Residue replacements in an antibody Fv designed against a Frankia regulatory protein

The target is a regulatory protein from Frankia: MRVIPVNETLLTNVVAVSTATPDVDLDGKPKANRDGLPVHVVQVAVTYNGDASLLKVKVAGEPPKVSVGVPVALVGLTGTQWAMTDRHGISWSAREIRPLPAAPPPAAPPAGKN

The starting Fv, with its heavy chain (HC) and light chain (LC) each numbered sequentially, is: VH: QVQLVQSGAEVKKPGSSVKVSCKASGYTFTKSYINWVRQAPGQGLEWMGEIRPSDGDIYYNEKFKAKATITADKSTSTAYMELSSLRSEDTAVYYCARAGKGPGYRFAYWGQGTTVTVSS VL: DIQMTQSPSSLSASVGDRVTITCRASQDVYKYLNWYQQKPGKAPKLLIYYADKLQSGVPSRFSGSGSGTDFTFTISSLQPEDIATYFCQQTMTLSHTFGGGTKVEIK

Here is the predicted structure of the unmutated complex.
Amino acid sequence: MRVIPVNETLLTNVVAVSTATPDVDLDGKPKANRDGLPVHVVQVAVTYNGDASLLKVKVAGEPPKVSVGVPVALVGLTGTQWAMTDRHGISWSAREIRPLPAAPPPAAPPAGKN
Amino acid sequence: QVQLVQSGAEVKKPGSSVKVSCKASGYTFTKSYINWVRQAPGQGLEWMGEIRPSDGDIYYNEKFKAKATITADKSTSTAYMELSSLRSEDTAVYYCARAGKGPGYRFAYWGQGTTVTVSS
Amino acid sequence: DIQMTQSPSSLSASVGDRVTITCRASQDVYKYLNWYQQKPGKAPKLLIYYADKLQSGVPSRFSGSGSGTDFTFTISSLQPEDIATYFCQQTMTLSHTFGGGTKVEIK
């Protein structure tokens, strides 16, 4: 399974820590997906089992209208594993990064073992 | 020092074809896109297409997709553009350009241009 | 395709004048906007990239500003060697569109 679906309902404290910026290649050229839609990146802080992580989440199409510090929903979050001879990682994508109302967190179920 | 050296001027008859070369030096050819730009006499610049030499991935301006064929030869560090079924409105200067590094995507290095004249 | 509307199409100014050229994109191009100078018979030369970054070796009298859809190129004090045609270019989309050009002449 190259593309791994994520159960985003288990993530808490899901907050944008950047605005949307174009995803770029090594020459600085803006990327598009296989359908020719522009790809953007939002840096998103998430928590799982008390561990905080910073994800670079890619989304194709219209750039999400997010501000720094805004809670978001990561709709259709997936991870794609990649590996090279001396490096490996996970590339994160979402179908949508949806800003949530300004009401106080949490927007997701409380962090806990389900 | 980065250099892009293009083939010499061409005079062609309508209906023929021409293949313009762009020889790159001073950098690793497979590490940057090569772009092609045309300029008809007295006119502005028109982007025609680009190629990524590492894998040959190509994207054309739709206007030129049926006219131009862009290729790259990694073994000679040379990009090519072939123009088919030449017509008088294909008379122009054709430039190759290399992308620069850093933020943005821009044409930092240019060949000297190749004049193609199509006349009966 | 994104359309780039460059204004004016030509201008005349005196040596020492401030020259301003504008470029408007039909869609948001973020900061993916470049400025080139072209003298007759020569290839274009990159002056400004990423809206406001000066290319190495380019005199500081040249500058750029803007983001999104509206961009400005400025020559703070026009010099005789600045007689040329200037082009903007967007590179946000897969089709890298040039503006129509601005011919700058000395009065």
């Amino acid at each position: 399974m190259r593309v791994i679906p994520v159960n985003e309902t288990l993530l808490t404290n899901v907050v944008a820590v950047s605005t949307a910026t174009p995803d770029v290649d090594l020459d600085g050229k803006p990327k598009a997906n296989r359908d020719g839609l522009p790809v953007h990146v939002v840096q998103v802080a998430v928590t799982y089992n008390g561990d905080a992580s910073l994800l670079k989440v890619k989304v194709a199409g219209e750039p999400p209208k997010v501000s720094v510090g805004v809670p978001v929903a990561l709709v259709g979050l997936t991870g794609t594993q990649w590996a090279m001879t001396d490096r490996h990682g996970i590339s994160w994508s979402a179908r949508e990064i949806r800003p949530l109302p300004a009401a106080p967190p949490p927007a997701a179920p409380p962090a806990g073992k389900n | 020092q980065v250099q892009l050296v293009q083939s010499g001027a061409e005079v062609k008859k309508p209906g023929s074809s021409v293949k313009v070369s762009c020889k790159a030096s001073g950098y690793t050819f497979t590490k940057s896109y090569i772009n092609w730009v045309r300029q008809a006499p007295g006119q502005g610049l028109e982007w025609m297409g680009e190629i990524r030499p590492s894998d040959g991935d190509i994207y054309y301006n739709e206007k030129f997709k049926a006219k131009a064929t862009i290729t790259a030869d990694k073994s000679t560090s040379t990009a090519y553009m072939e123009l088919s079924s030449l017509r008088s409105e294909d008379t122009a200067v054709y430039y190759c350009a290399r992308a620069g590094k850093g933020p943005g995507y821009r044409f930092a290095y240019w060949g000297q241009g190749t004049t193609v004249t199509v006349s009966s | 395709d994104i359309q780039m509307t460059q204004s004016p199409s030509s201008l005349s100014a005196s040596v020492g004048d401030r020259v301003t050229i504008t470029c408007r994109a039909s869609q948001d191009v973020y900061k993916y906007l470049n400025w080139y100078q072209q003298k007759p018979g020569k290839a274009p030369k990159l002056l400004i990239y990423y809206a406001d970054k000066l290319q190495s070796g380019v005199p500081s009298r040249f500058s750029g500003s803007g983001s999104g859809t509206d961009f400005t190129f400025t020559i703070s004090s026009l010099q005789p060697e600045d007689i040329a045609t200037y082009f903007c270019q967007q590179t946000m989309t897969l089709s890298h569109t040039f503006g129509g050009g601005t011919k700058v002449e000395i009065k």

All structures and outcomes described here are model predictions rather than experimental results.

It is through HC K31Y and Y33K that the binder is first modified, and its predicted affinity falls. In CDR-H1, Lys31 only grazes target Asp27, whereas Tyr33 rests against target Asp27 and Lys29. The variant cannot be placed reliably, so its contacts are unknown, but a lysine at position 33 may repel target Lys29. The starting design remains the incumbent, the best design so far.

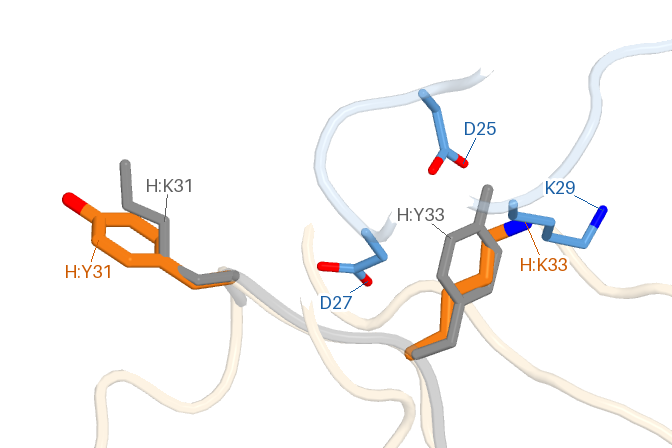
HC Y33K and K31Y are overlaid on the earlier pose near target Asp25, Asp27 and Lys29, with old side chains gray, new ones orange and target residues blue. Only one of the repeated predictions is pictured each time, with dashes for its possible hydrogen bonds; a bond that most other predictions lack is treated as absent in the text.

With HC S32T and LC Y32K, the binder is predicted to bind less tightly, and neither replacement is kept. HC Ser32 has only marginal contact with target Asp27, while LC Tyr32, in CDR-L1, lies against target Pro22 and Pro30. No dependable pose emerges. Aromatic rings pair well with prolines, and a flexible, charged lysine is probably a poor substitute.

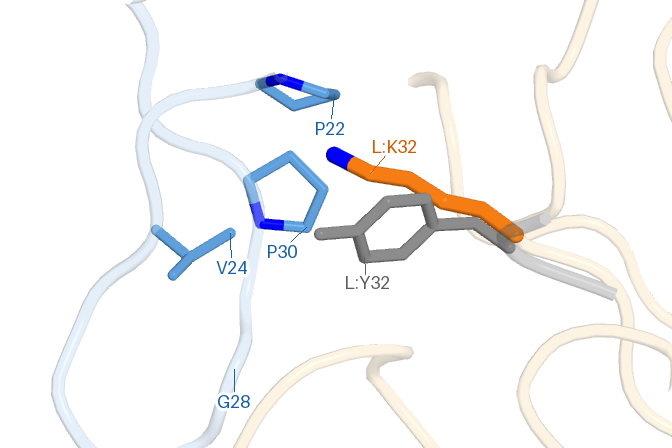
LC Y32K is overlaid on the earlier pose beside target Pro22, Val24 and Pro30.

For HC A99K and LC Y32I, the model expects binding to fall, so the incumbent stands. Ala99, in CDR-H3, has no consistent target contact, and the variant's position is uncertain. Isoleucine is hydrophobic but lacks the flat face that LC Tyr32 offers the target prolines, although the added lysine could also disturb its own loop.

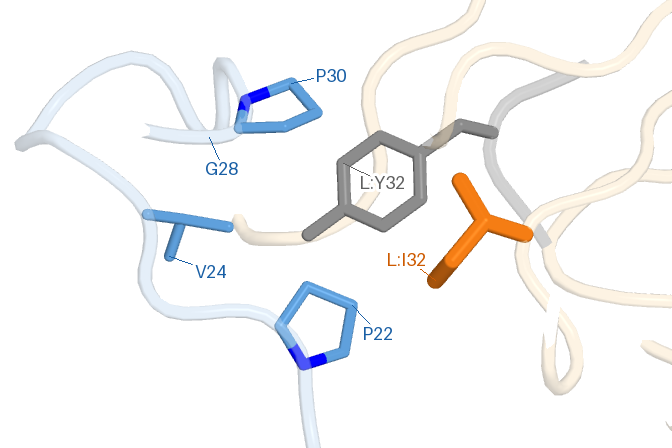
LC Y32I is shown with target Pro22, Val24 and Pro30.

HC K101F and Y105E next modify CDR-H3, and the computed affinity falls. Lys101 makes no lasting contact, but Tyr105 leans on target Lys29. Although glutamate could in principle pair with that lysine, no reliable pose supports this, and loss of the ring may matter more. Both replacements are dropped.

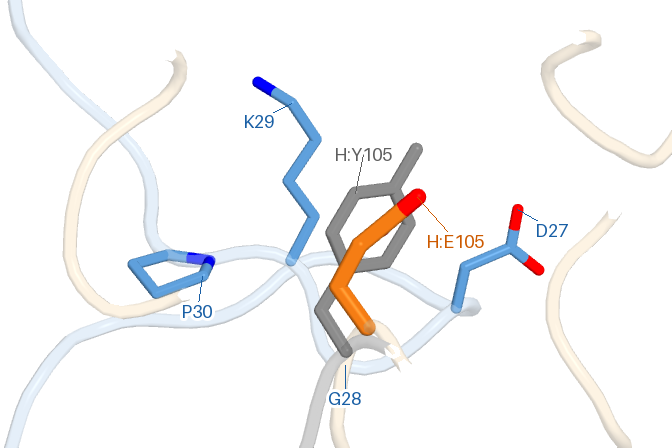
HC Y105E is superposed on the earlier pose near target Asp27, Lys29 and Pro30.

With HC G104E, the modelled binder appears to hold the target less tightly. Gly104, in CDR-H3, brushes target Asp27 and Gly28. The new contacts are unresolved, but glutamate adds bulk and negative charge near an acidic residue and may restrict the loop's backbone. Glycine is retained.

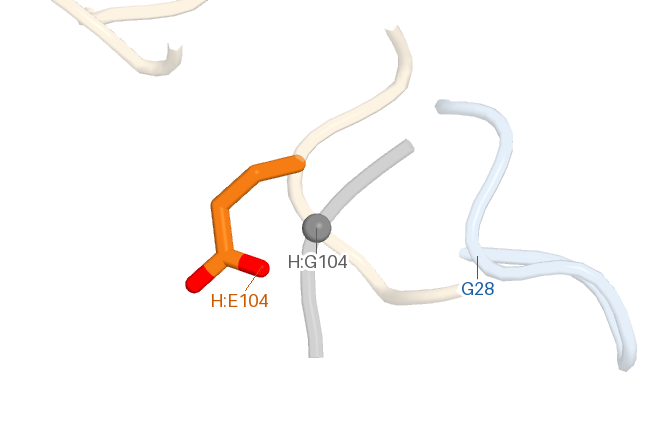
HC G104E is shown beside target Gly28.

For LC Y30L and Y32H, the model expects weaker binding, and the pair is discarded. Both CDR-L1 tyrosines contact target Pro22, and Tyr32 also reaches target Pro30. The smaller side chains plausibly cover these prolines less well, though the variant has no trustworthy pose to confirm it.

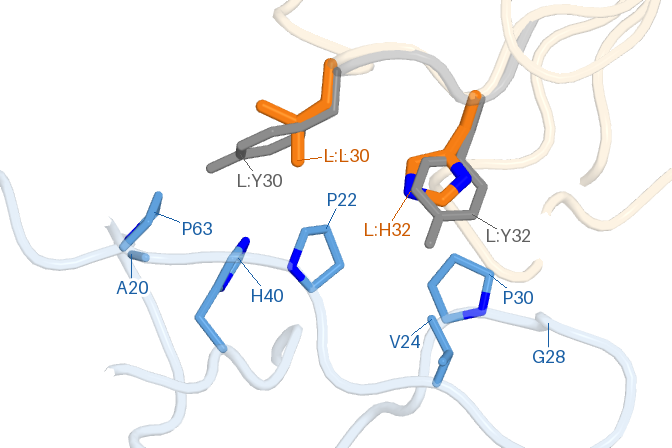
LC Y32H and Y30L are overlaid on the earlier pose near target Pro22, Pro30 and His40.

It is through HC E50R and LC Y32W that the binder is next altered, and its predicted affinity drops. Glu50, in CDR-H2, forms a salt bridge with target Lys29, so arginine would put like charges together. Tryptophan may also be too large for the site beside target Pro22 and Pro30. The pose is uncertain, the two effects cannot be separated, and neither replacement is kept.

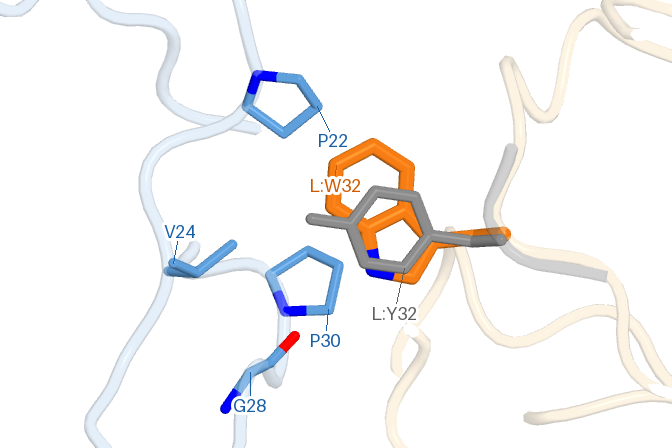
LC Y32W is superposed on the earlier pose beside target Pro22, Val24 and Pro30.

With HC K101R and G102Y, binding appears looser in the model, leaving the incumbent unchanged. Neither original CDR-H3 residue touches the target consistently, and the variant cannot be positioned with confidence. The contacts do not explain this result.

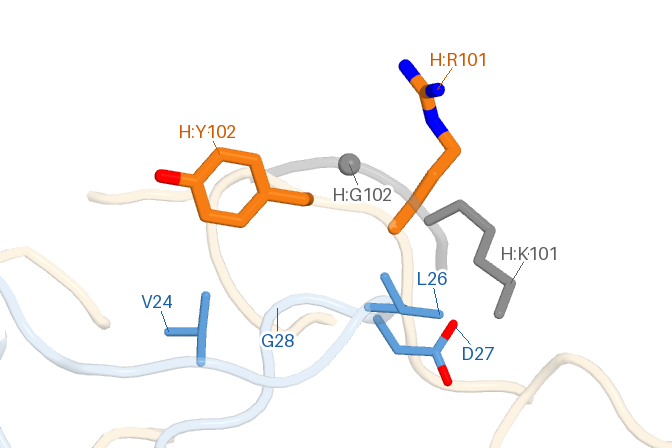
HC G102Y and K101R are shown with target Val24, Leu26, Asp27 and Gly28.

For HC G100N and Y105F, the model expects binding to decline, and both are set aside. Gly100 skims target Asp27, and Tyr105 lies along target Lys29. The new contacts are undetermined. Because phenylalanine preserves the ring, the cost may come from the missing hydroxyl or from crowding CDR-H3 with asparagine.

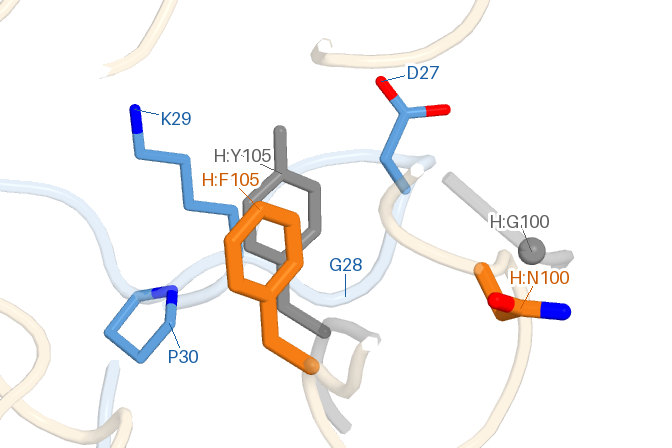
HC Y105F and G100N are shown with target Asp27, Gly28, Lys29 and Pro30.

HC Y33G alone modifies the next variant, and its predicted affinity falls. Glycine removes the entire side chain that meets target Asp27 and Lys29, and no well-defined complex results. This single replacement suggests that the tyrosine supports the interface, directly or by shaping CDR-H1. Tyr33 stays.

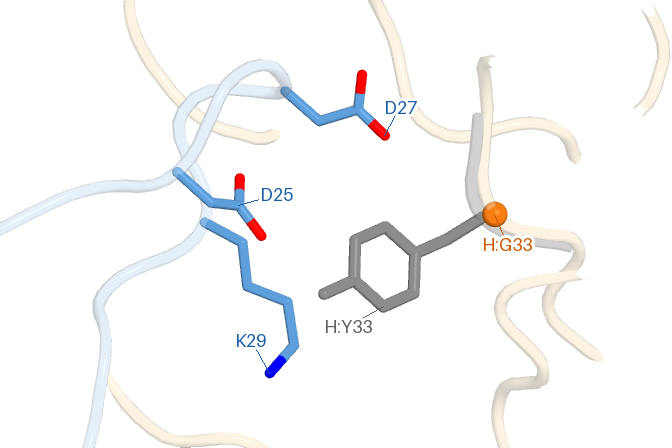
HC Y33G is overlaid on the earlier pose near target Asp25, Asp27 and Lys29.

With HC Y33F and G102N, the binder is computed to bind less tightly, and the incumbent is retained. The ring next to target Asp27 and Lys29 loses only its hydroxyl, while Gly102 has no stable contact to lose. With the pose unresolved, either that hydroxyl or a change in CDR-H3 shape could be responsible.

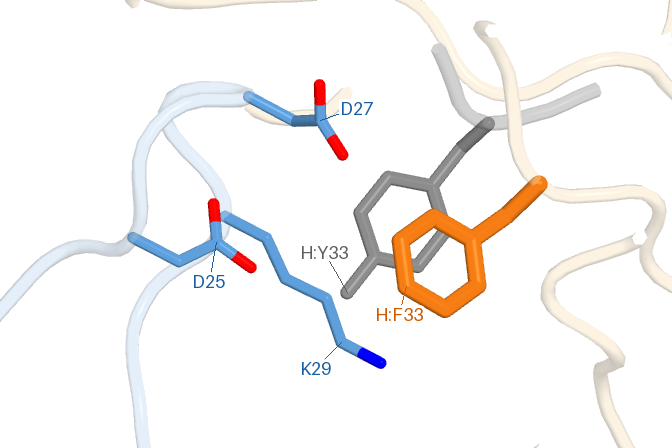
HC Y33F is shown with target Asp25, Asp27 and Lys29.

For HC G104D, the model expects binding to fall, and the replacement is not adopted. Aspartate, like the longer glutamate, gives no reliable placement. Together the two variants suggest that an acidic side chain is unwelcome near target Asp27 and Gly28, whether because of its charge or because the loop needs glycine.

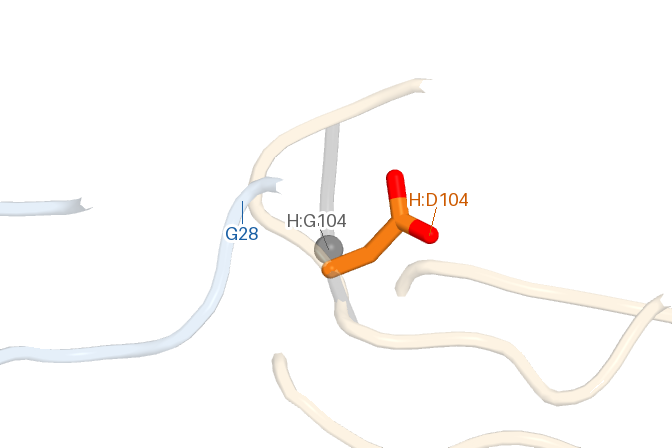
HC G104D is superposed on the earlier pose beside target Gly28.

It is through HC Y33R and Y105L that the binder is changed again, and its computed affinity decreases. Both rings that contact target Lys29 are removed, and one gives way to a positive charge. The new arrangement is uncertain but probably offers that lysine a poorer environment. Neither replacement is carried forward.

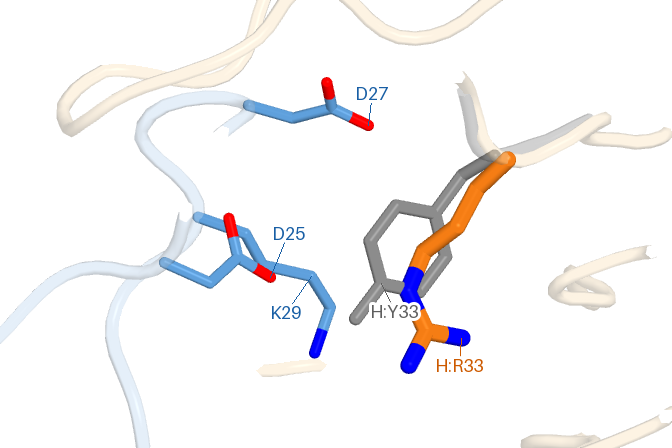
HC Y33R is overlaid on the earlier pose near target Asp25, Asp27 and Lys29.

With LC Y30R, the modelled binder appears to bind less tightly, so Tyr30 is kept. This tyrosine sits against target Pro22, whereas the arginine's contacts cannot be assigned. A preference for a ring beside the proline would fit both this result and the earlier variant containing LC Y30L.

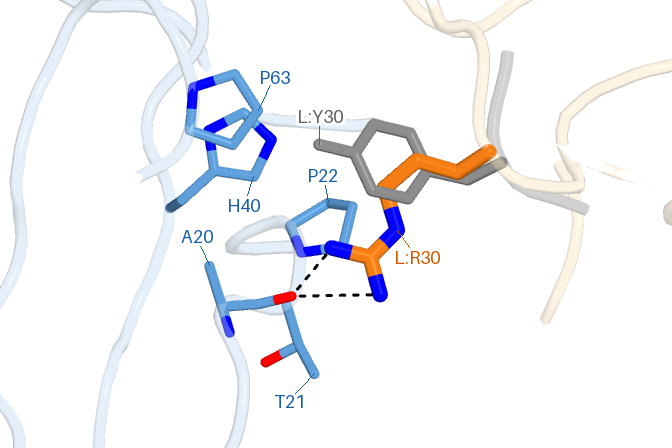
LC Y30R is shown with target Ala20, Pro22, His40 and Pro63.

For LC Y32F, the model expects binding to rise sharply, and this variant becomes the incumbent. Phe32 keeps the contacts with target Pro22 and Pro30 and adds target Val24, although LC Leu94 loses its contact with target Ala32. Removing the hydroxyl probably lets the ring settle into this nonpolar patch without burying a polar group. Lysine, isoleucine, histidine and tryptophan each differ in shape or polarity, which fits this reading, but all were tested alongside a second replacement.

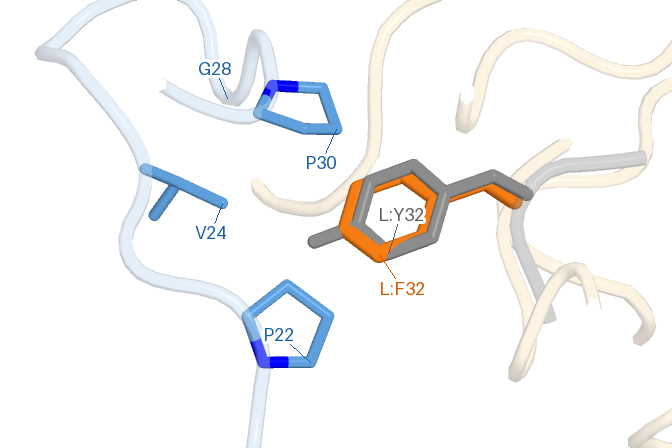
LC Y32F is shown with target Pro22, Val24 and Pro30.

HC G102R and LC H96Y then modify the new incumbent, and its predicted affinity rises. In that incumbent, HC Gly102 only grazes target Asp27 and Gly28, whereas Arg102 hydrogen-bonds to the backbone of target Leu26 and rests against Leu26 and Gly28. In CDR-L3, His96 scarcely reaches target Lys29, but the longer Tyr96 hydrogen-bonds to it. Elsewhere, HC Tyr59 gains contacts with target Ala32 and Gly36, and LC Thr93 with target Pro38. Target Asp27 loses the salt bridge to HC Lys101 and the contact with HC Tyr105 that it has in the incumbent. The new hydrogen bonds may outweigh these losses, though neither replacement can be credited alone. Both are carried forward.

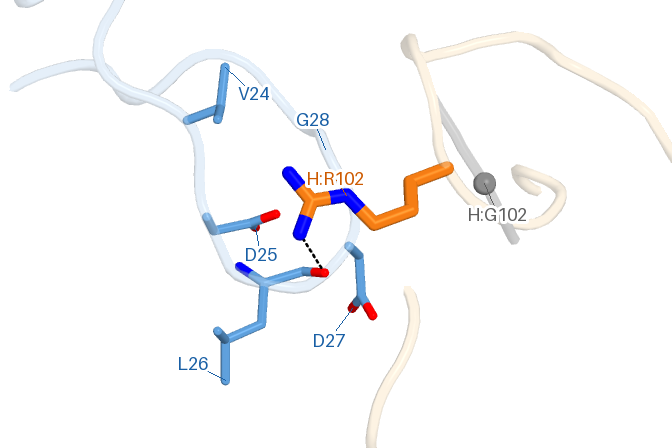
HC G102R is shown near target Leu26, Asp27 and Gly28, with the old binder overlaid on the new pose.

With HC P103K and LC L94Y, the binder is predicted to bind more tightly, and both are adopted. In CDR-L3, Leu94 contacts target Gly36. Tyr94 keeps that contact, reaches target Ala32 and hydrogen-bonds to target Lys29. In CDR-H3, Pro103 has no regular contact, and Lys103 only brushes target Asp27. HC Tyr59 leaves target Ala32 and gains a hydrogen bond to the backbone of target Asp35. The tyrosine makes the more visible change, but a contribution from the lysine's charge or a more flexible loop cannot be excluded.

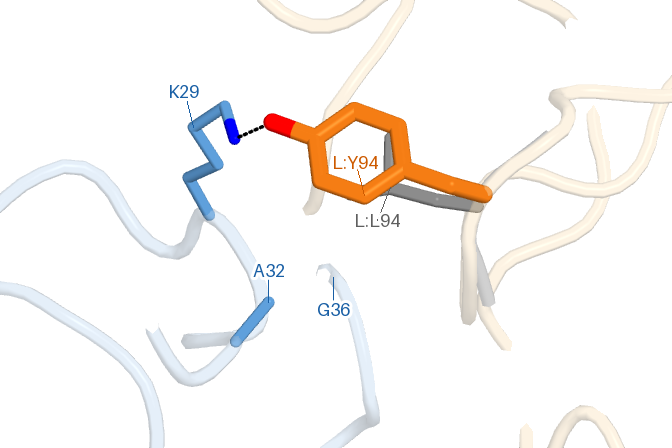
LC L94Y is shown with target Lys29, Ala32 and Gly36.

The best design overall carries HC G102R and P103K with LC Y32F, L94Y and H96Y. Its interface is modelled with confidence, and it is predicted to bind far better than the starting Fv.

Its sequence is: VH: QVQLVQSGAEVKKPGSSVKVSCKASGYTFTKSYINWVRQAPGQGLEWMGEIRPSDGDIYYNEKFKAKATITADKSTSTAYMELSSLRSEDTAVYYCARAGKRKGYRFAYWGQGTTVTVSS VL: DIQMTQSPSSLSASVGDRVTITCRASQDVYKFLNWYQQKPGKAPKLLIYYADKLQSGVPSRFSGSGSGTDFTFTISSLQPEDIATYFCQQTMTYSYTFGGGTKVEIK

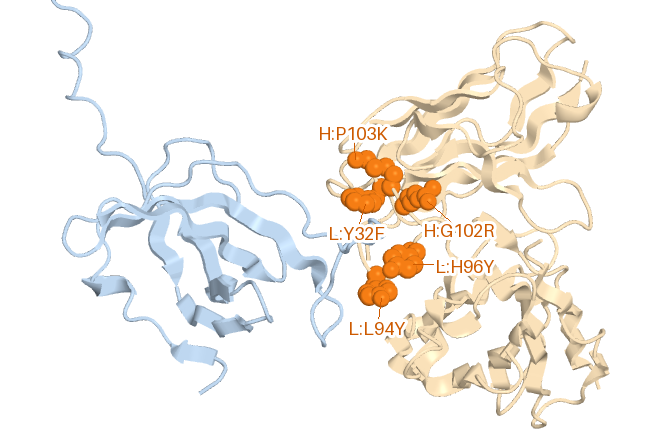
The final complex is shown with the target pale blue, the binder pale orange and side chains that differ from the start as orange spheres.

The predictions favor a binder that surrounds target Lys29 with complementary groups. HC Glu50 supplies a negative charge, HC Tyr33 and Tyr105 set rings against the side chain, and LC Tyr94 and Tyr96 provide hydrogen bonds. They also favor nonpolar cover for target Pro22, Val24 and Pro30. Phenylalanine at LC position 32 touches all three and is the only gain traceable to a single replacement. LC Met92 shares the two prolines, while LC Tyr30 contacts Pro22 and hydrogen-bonds to target His40.

Around these two sites, HC Tyr59 engages target Asp35 and Gly36, and LC Thr93 meets target Pro38. HC Arg102 forms a hydrogen bond between its own backbone and that of target Asp27 in the final model, so a specific need for arginine is not established. The predictions disfavor acidic residues at HC position 104 and loss of the ring at HC position 33 or LC position 30. On the weaker evidence of paired replacements, they also argue against positive charge at HC positions 33 and 50, replacement of HC Tyr105, and polar, aliphatic or oversized side chains at LC position 32.